Designing a minibinder for a histone acetyltransferase

A tryptophan, with its broad indole ring, stands out at this largely helical site on a histone acetyltransferase. Around it lie leucines, phenylalanines and several charged side chains. All structures and binding effects here are computed rather than measured, and they may be mistaken.

Target sequence, possibly a single domain: MKVNIADLHPTQLYLSEKKLQDIQMLYQSAETNQVDPISILAFGDCLLITDGHHRAYQALLAGRDTISAEWDRDGGDELYHLYAQACEERKIYSVFDLEDRILAQDGYEAKWYNWCDGFNQAATLLLKR

Starting binder, 82 residues: MPRDWLDYVDFDAIRRAFSPAHLKRLLKALEENGEDSSVFLEFLSRIDSEDAEPYKRAFAWLAENGLRRLARAILARLIEEA

Predicted starting complex, target first:
Amino acid sequence: MKVNIADLHPTQLYLSEKKLQDIQMLYQSAETNQVDPISILAFGDCLLITDGHHRAYQALLAGRDTISAEWDRDGGDELYHLYAQACEERKIYSVFDLEDRILAQDGYEAKWYNWCDGFNQAATLLLKR
Amino acid sequence: MPRDWLDYVDFDAIRRAFSPAHLKRLLKALEENGEDSSVFLEFLSRIDSEDAEPYKRAFAWLAENGLRRLARAILARLIEEA
Repeated sequence: MKVNIADLHPTQLYLSEKKLQDIQMLYQSAETNQVDPISILAFGDCLLITDGHHRAYQALLAGRDTISAEWDRDGGDELYHLYAQACEERKIYSVFDLEDRILAQDGYEAKWYNWCDGFNQAATLLLKR
Repeated sequence: MPRDWLDYVDFDAIRRAFSPAHLKRLLKALEENGEDSSVFLEFLSRIDSEDAEPYKRAFAWLAENGLRRLARAILARLIEEA
């Protein structure tokens, strides 16, 4: 299905410049059928991205109003709600708000994966066995 | 199917590790200081208890890494039964 990019809410704090470059050529060549649909879930009046942040950002840069999406079926909705909350505490509410979050691949791996690891450690300390 | 992450928190264990007075002070520090976690982190660091130590590390991480609302929600739930 097609969704408005303006309705998308991020669930990750950073983007990789390298991953963005890899996707850029597909949107420039107008071969959008080679770009897989992003994965989303409903969250109030917006749609959380659960996979495809780089695809959504490149579609925005290409001047598109919509992107192909499909519903996330893997479960774990409350995890993505927490990731969205982390974005909101940094004033990241839309795909456009990620423009100051683009890192070289090394920095992306260091900062984003480190955040995810830290979250997993905190959760382990708080959750029932 | 969506699940409430808070249903999986071990509230009984955490509640036993902290005094009710400490929990109320920690929650107040988050509520009264907007997005500034420094008062919360200072109070947290002053709690000298081995039983609380793993939970102190978890709460500190949450507050420092953009999950203050989750930390606040956990503390509020811990207090509602006090």

Each trial edits the current lead, initially this starting binder, and is judged against it.

Problem 1. Do A58T and L67Q improve predicted binding to the target?

Solution. Yes, greatly. In the binder's loop, Leu67 offered only nonpolar contact. Gln67 still rests against the target's Ala86, Trp115 and Phe119, but its amide also hydrogen-bonds to Gln85, Glu89 and Arg90. In helix 4, Thr58 gives up alanine's contact with target Leu125, keeps Ala122 and Leu126, and hydrogen-bonds to the Ala122 backbone. Both edits plausibly suit a surface mixing greasy and polar groups, though their shares cannot be separated. Both carry forward in the current lead.

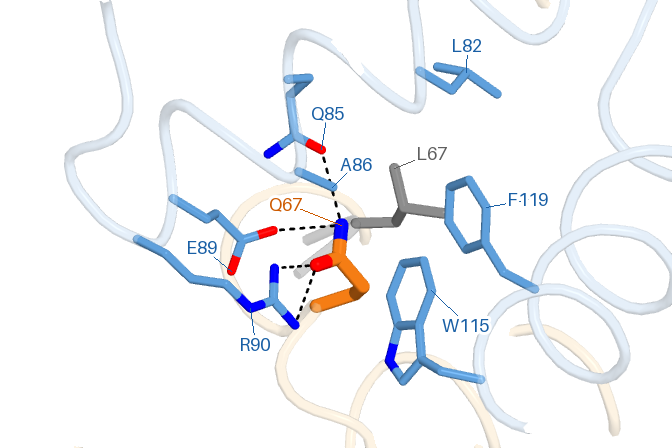
L67Q near target Gln85, Glu89, Arg90 and Trp115, with the old side chain gray, the new one orange and target residues blue. These views use one predicted model apiece and draw its polar contacts as dashes; some don't hold up in repeat predictions, and the text doesn't count them.

Problem 2. Would the binder be expected to bind better or worse after N65D and L70E?

Solution. Much worse, apparently. The binder's loop residue Asn65 hydrogen-bonded with the target's Arg90 and Trp115, whereas Asp65 holds no lasting contact. In helix 5, Leu70 lay against target Gln85 and Phe119; Glu70 instead brings a negative charge near Glu89. Repulsion may contribute, and the binder shifts position.

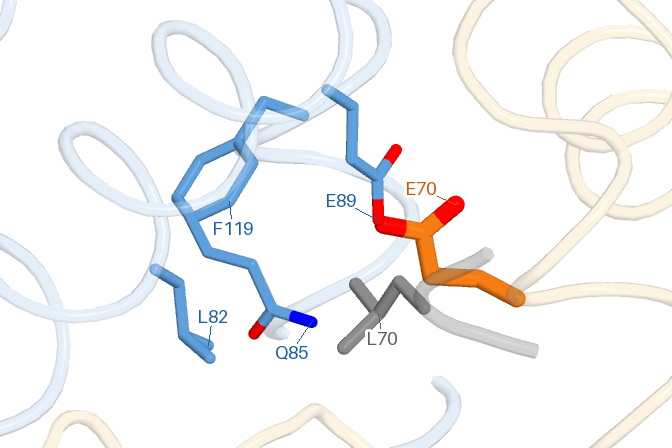
L70E beside target Leu82, Gln85, Glu89 and Phe119.

Problem 3. What's the likely effect of D4S and N65V?

Solution. Likely a large loss in binding, with no reliable placement of the binder. Its loop residue Asp4 only grazed the target's Phe43, while Asn65 made hydrogen bonds. Branched valine may fit that loop poorly, but neither edit is tested alone.

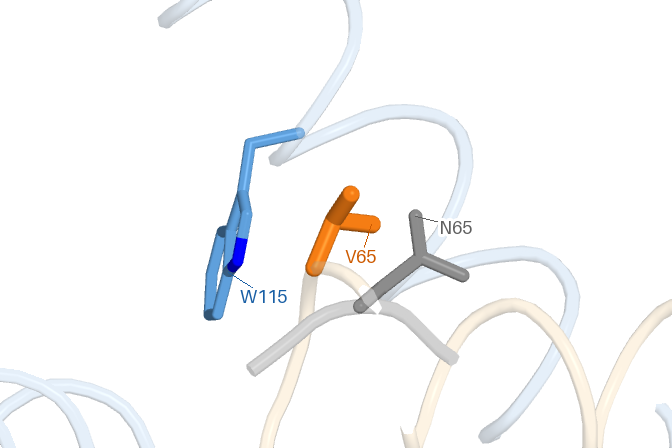
N65V beside target Trp115.

Problem 4. Are Y55F and R68G predicted to favour binding or disfavour it?

Solution. They disfavour it. In binder helix 4, Phe55 leans on the target's Leu125 just as tyrosine did. In helix 5, Arg68 made a backbone hydrogen bond with target Glu89, which Gly68 merely brushes. Flexible glycine may loosen the start of this helix, although the lost tyrosine hydroxyl could also matter.

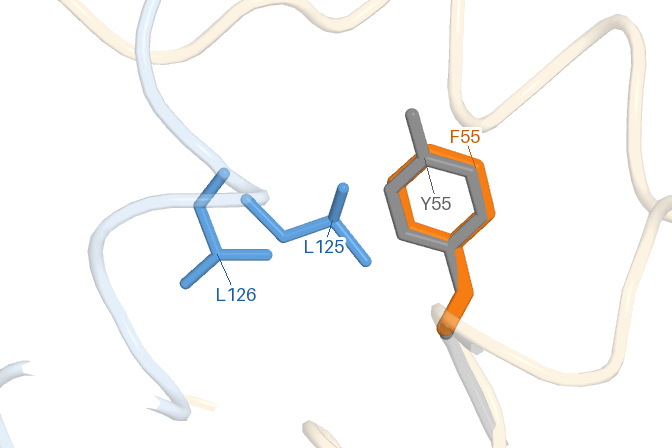
Y55F near target Leu125 and Leu126.

Problem 5. State whether Y8N and W61M are favourable or unfavourable for modelled binding.

Solution. Strongly unfavourable; no dependable complex emerges. The binder's loop residue Tyr8 lay against the target's Glu78 and His81 and paired backbones with Lys128. Trp61, in helix 4, covered target Trp115, Gly118, Phe119 and Ala122. The smaller replacements probably cannot supply the same broad surfaces.

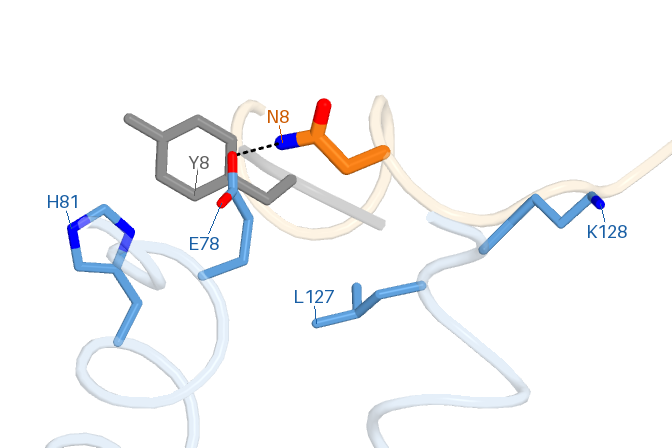
Y8N among target Glu78, His81, Leu127 and Lys128.

Problem 6. Would the D10Y, L62G variant be predicted to bind more weakly than the current lead, or more strongly?

Solution. Far more weakly, most likely, and its position becomes uncertain. The binder's loop residue Asp10 paired backbones with the target's Leu126 and touched Lys128; Leu62 met target Phe119. Tyrosine may crowd the loop, while glycine removes a hydrophobic side chain and could destabilise helix 4.

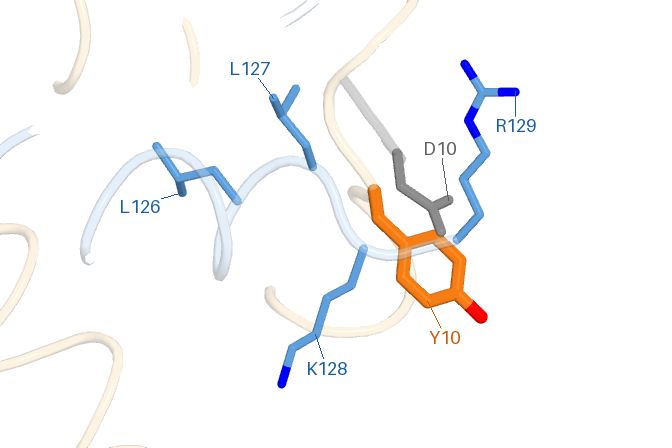
D10Y beside target Leu126, Leu127, Lys128 and Arg129.

Problem 7. Do I14D and R69Q improve computed binding?

Solution. No, they make it much worse. Ile14, in binder helix 1, skimmed the target's Leu126, and Asp14 loses that contact. In helix 5, Gln69 keeps arginine's contacts with target Glu89 and adds a hydrogen bond to Gln85, but the binder sits differently. A charge replacing isoleucine may disturb the fold, or the loss of positive charge near Glu89 may hurt.

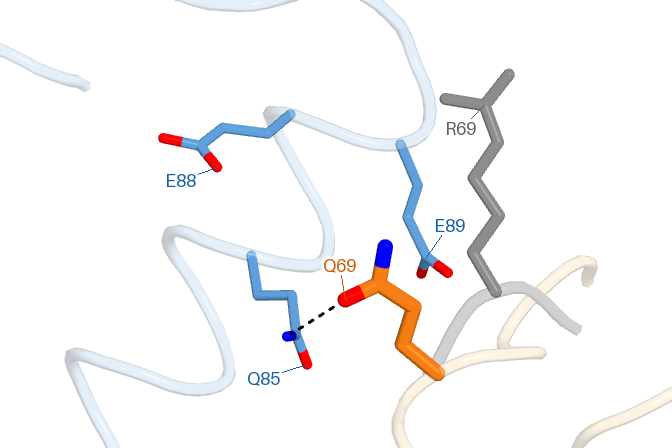
R69Q near target Gln85, Glu88 and Glu89.

Problem 8. Would the modelled binder bind better or worse after Q67I and R69Q?

Solution. Much worse, apparently. Binder Ile67 retains the packing against the target's Ala86, Trp115 and Phe119, but glutamine's side-chain hydrogen bonds give way to a backbone bond with Glu89. Gln69 preserves arginine's contacts. This supports a polar tip at position 67, though R69Q may share responsibility.

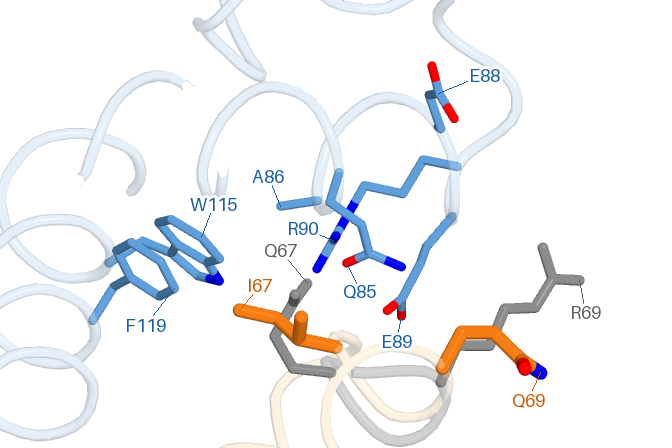
Q67I and R69Q near target Gln85, Glu89, Arg90, Trp115 and Phe119.

Problem 9. What's the likely effect of T58E and R68K?

Solution. A large predicted loss in binding, without a trustworthy bound arrangement. Binder Thr58 nestled against the target's Ala122 and Leu126, a nonpolar patch that probably suits a long, charged glutamate poorly. Lys68 conserves the charge of the arginine that bonded with target Glu89, but its own effect is unknown.

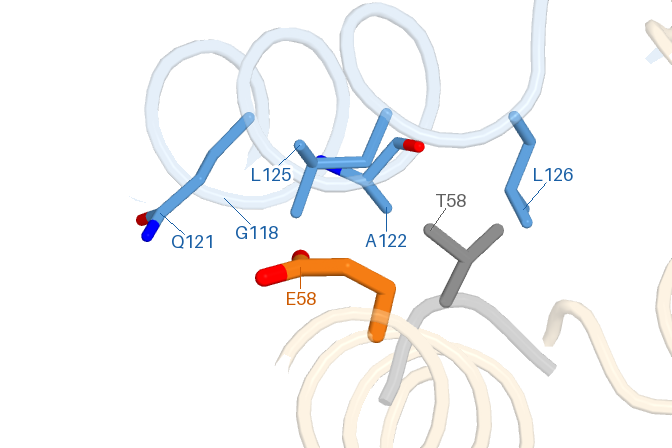
T58E near target Gln121, Ala122, Leu125 and Leu126.

Problem 10. Do M1S and D4A favour or disfavour predicted binding?

Solution. They disfavour it heavily. In the binder's first loop, Met1 and Asp4 only grazed the target's Asp45 and Phe43, respectively, and neither replacement keeps a stable contact. The binder shifts, and its Tyr8 loses the backbone pairing with target Lys128. Such faint original contacts do not explain so large an effect.

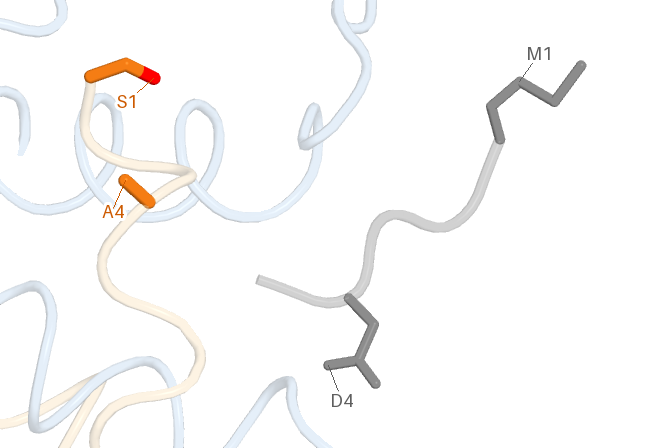
M1S and D4A, with the old binder laid onto the new pose and no target residue near enough to draw.

Problem 11. State whether D7E and V9A look favourable or unfavourable in the modelled complex.

Solution. Very unfavourable. In the same loop, Asp7 rested on the target's Phe43, a contact the longer Glu7 loses. Val9 lightly touched target Leu126, Leu127 and Lys128; Ala9 only brushes Thr124. The binder moves, and its Arg3 loses a salt bridge with target Glu88, suggesting that small changes can dislodge this loop.

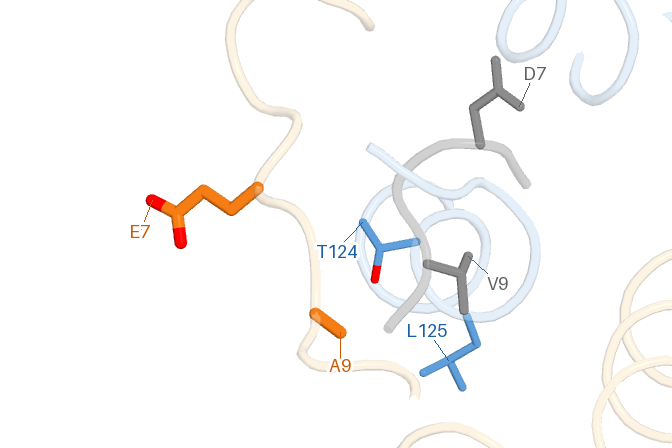
D7E and V9A near target Thr124 and Leu125, with the old binder laid onto the new pose.

Problem 12. Would the V9I, L70M variant be expected to bind more weakly than the current lead, or more strongly?

Solution. More strongly, most likely. Binder Ile9, slightly larger than valine, settles against the target's Leu126. Met70 keeps leucine's contacts with target Gln85 and Phe119 and adds a backbone hydrogen bond with Glu89. Elsewhere, binder Trp5 trades some packing for contact with target Leu82 and a hydrogen bond to Gln85, while binder Tyr8 gains one to His81. A closer hydrophobic fit may explain the gain. Both edits join the current lead.

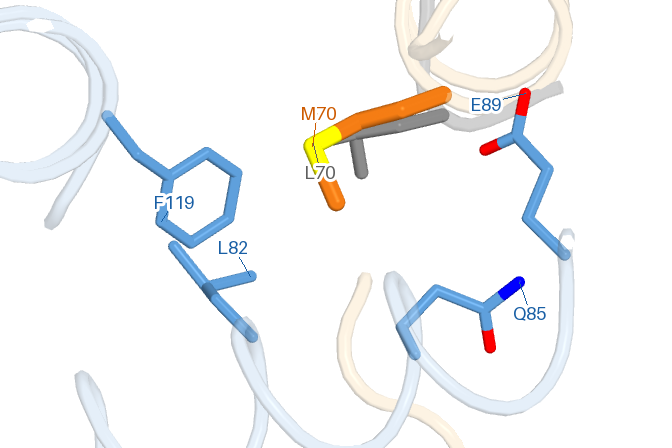
L70M beside target Leu82, Gln85, Glu89 and Phe119.

Problem 13. Do W61Y and R68Q improve predicted binding?

Solution. No, they make it much worse. Binder Tyr61 hydrogen-bonds to the backbone of the target's Trp115 and Phe119 but loses tryptophan's packing against Trp115. Gln68 keeps the backbone bond with target Glu89 while dropping a positive charge. The larger ring or that charge may be worth more than the added bonds.

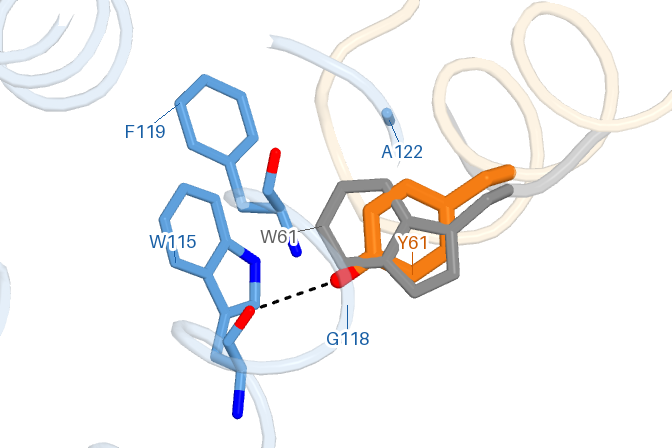
W61Y against target Trp115, Gly118, Phe119 and Ala122.

Problem 14. Would the binder be predicted to bind better or worse after P2N and R69K?

Solution. Neither; it should be similar. Binder position 2 makes no lasting contact as either residue. Lys69 loses arginine's backbone bond with the target's Glu89 but still lies against it, and the conserved charge may suffice. Neither edit is kept.

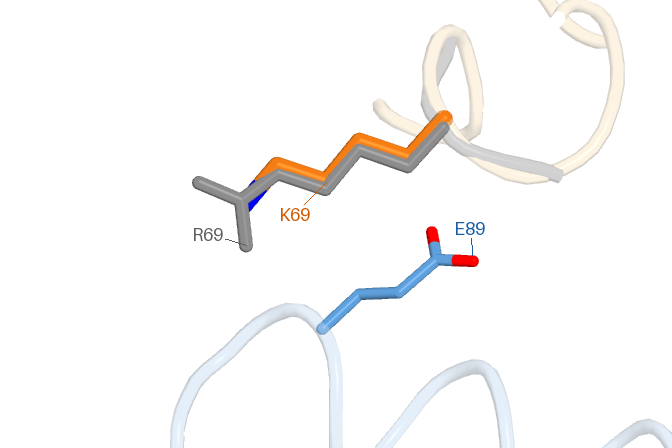
R69K beside target Glu89.

Problem 15. What's the likely effect of Y8W and I9R?

Solution. Likely a large loss in binding, with no convincing placement. Binder Trp8 is bulkier than tyrosine and lacks its hydroxyl, which may upset the fit at the target's Glu78 and His81. Arg9 puts a charge where isoleucine met target Leu126. Either could be responsible.

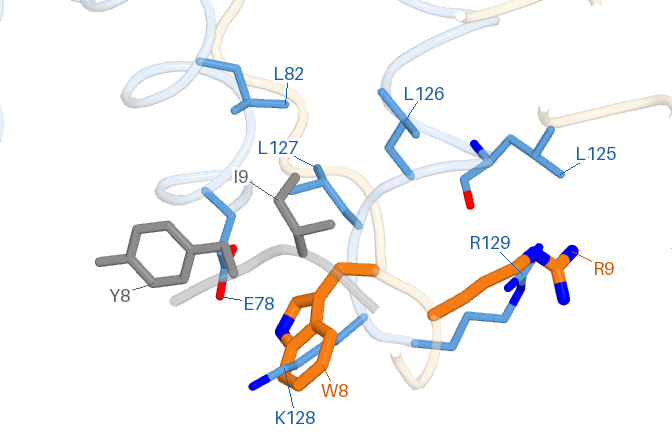
Y8W and I9R near target Glu78, Leu126 and Lys128, with the variant laid onto the earlier design's pose.

Problem 16. Are P2N and F43I computed to favour binding or disfavour it?

Solution. Neither, it seems. The binder's position 2 and its own Phe43, in helix 3, have no persistent target contact before or after editing, which probably explains the tolerance. The current lead stands.

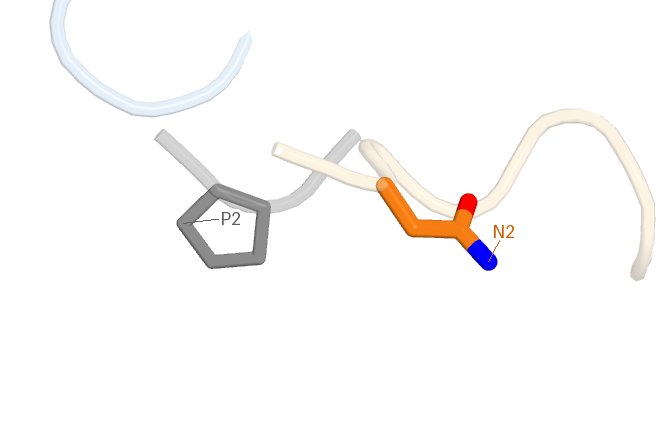
P2N, with no target residue close enough to draw.

The best design comes from trial 12. It carries V9I, A58T, L67Q and L70M, has a confidently modelled interface, and is predicted to bind far better than the start.

Final sequence: MPRDWLDYIDFDAIRRAFSPAHLKRLLKALEENGEDSSVFLEFLSRIDSEDAEPYKRTFAWLAENGQRRMARAILARLIEEA

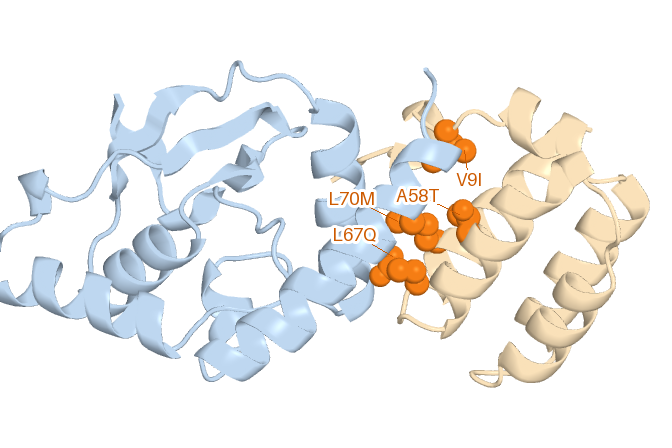
The whole final complex, with the target pale blue, the binder pale orange and side chains that differ from the start as orange spheres.

Because edits came in pairs, individual preferences remain inferences. The predictions favour a broad ring at binder position 61 over the target's Trp115 and Phe119, compact threonine at 58 against Ala122 and Leu126, and hydrophobic residues at 9 and 70. Near target Glu89 and Arg90, they favour asparagine at binder position 65, glutamine at 67, arginine at 68 and a positive side chain at 69. The binder's first loop fares best with Trp5 at target Leu82 and Gln85, Tyr8 at His81, and backbone pairing with Leu126 and Lys128. The predictions discourage charges against nonpolar patches, acidic residues near target Glu89, glycine in the contacting helices, and assuming that a loop residue with few contacts is free to change.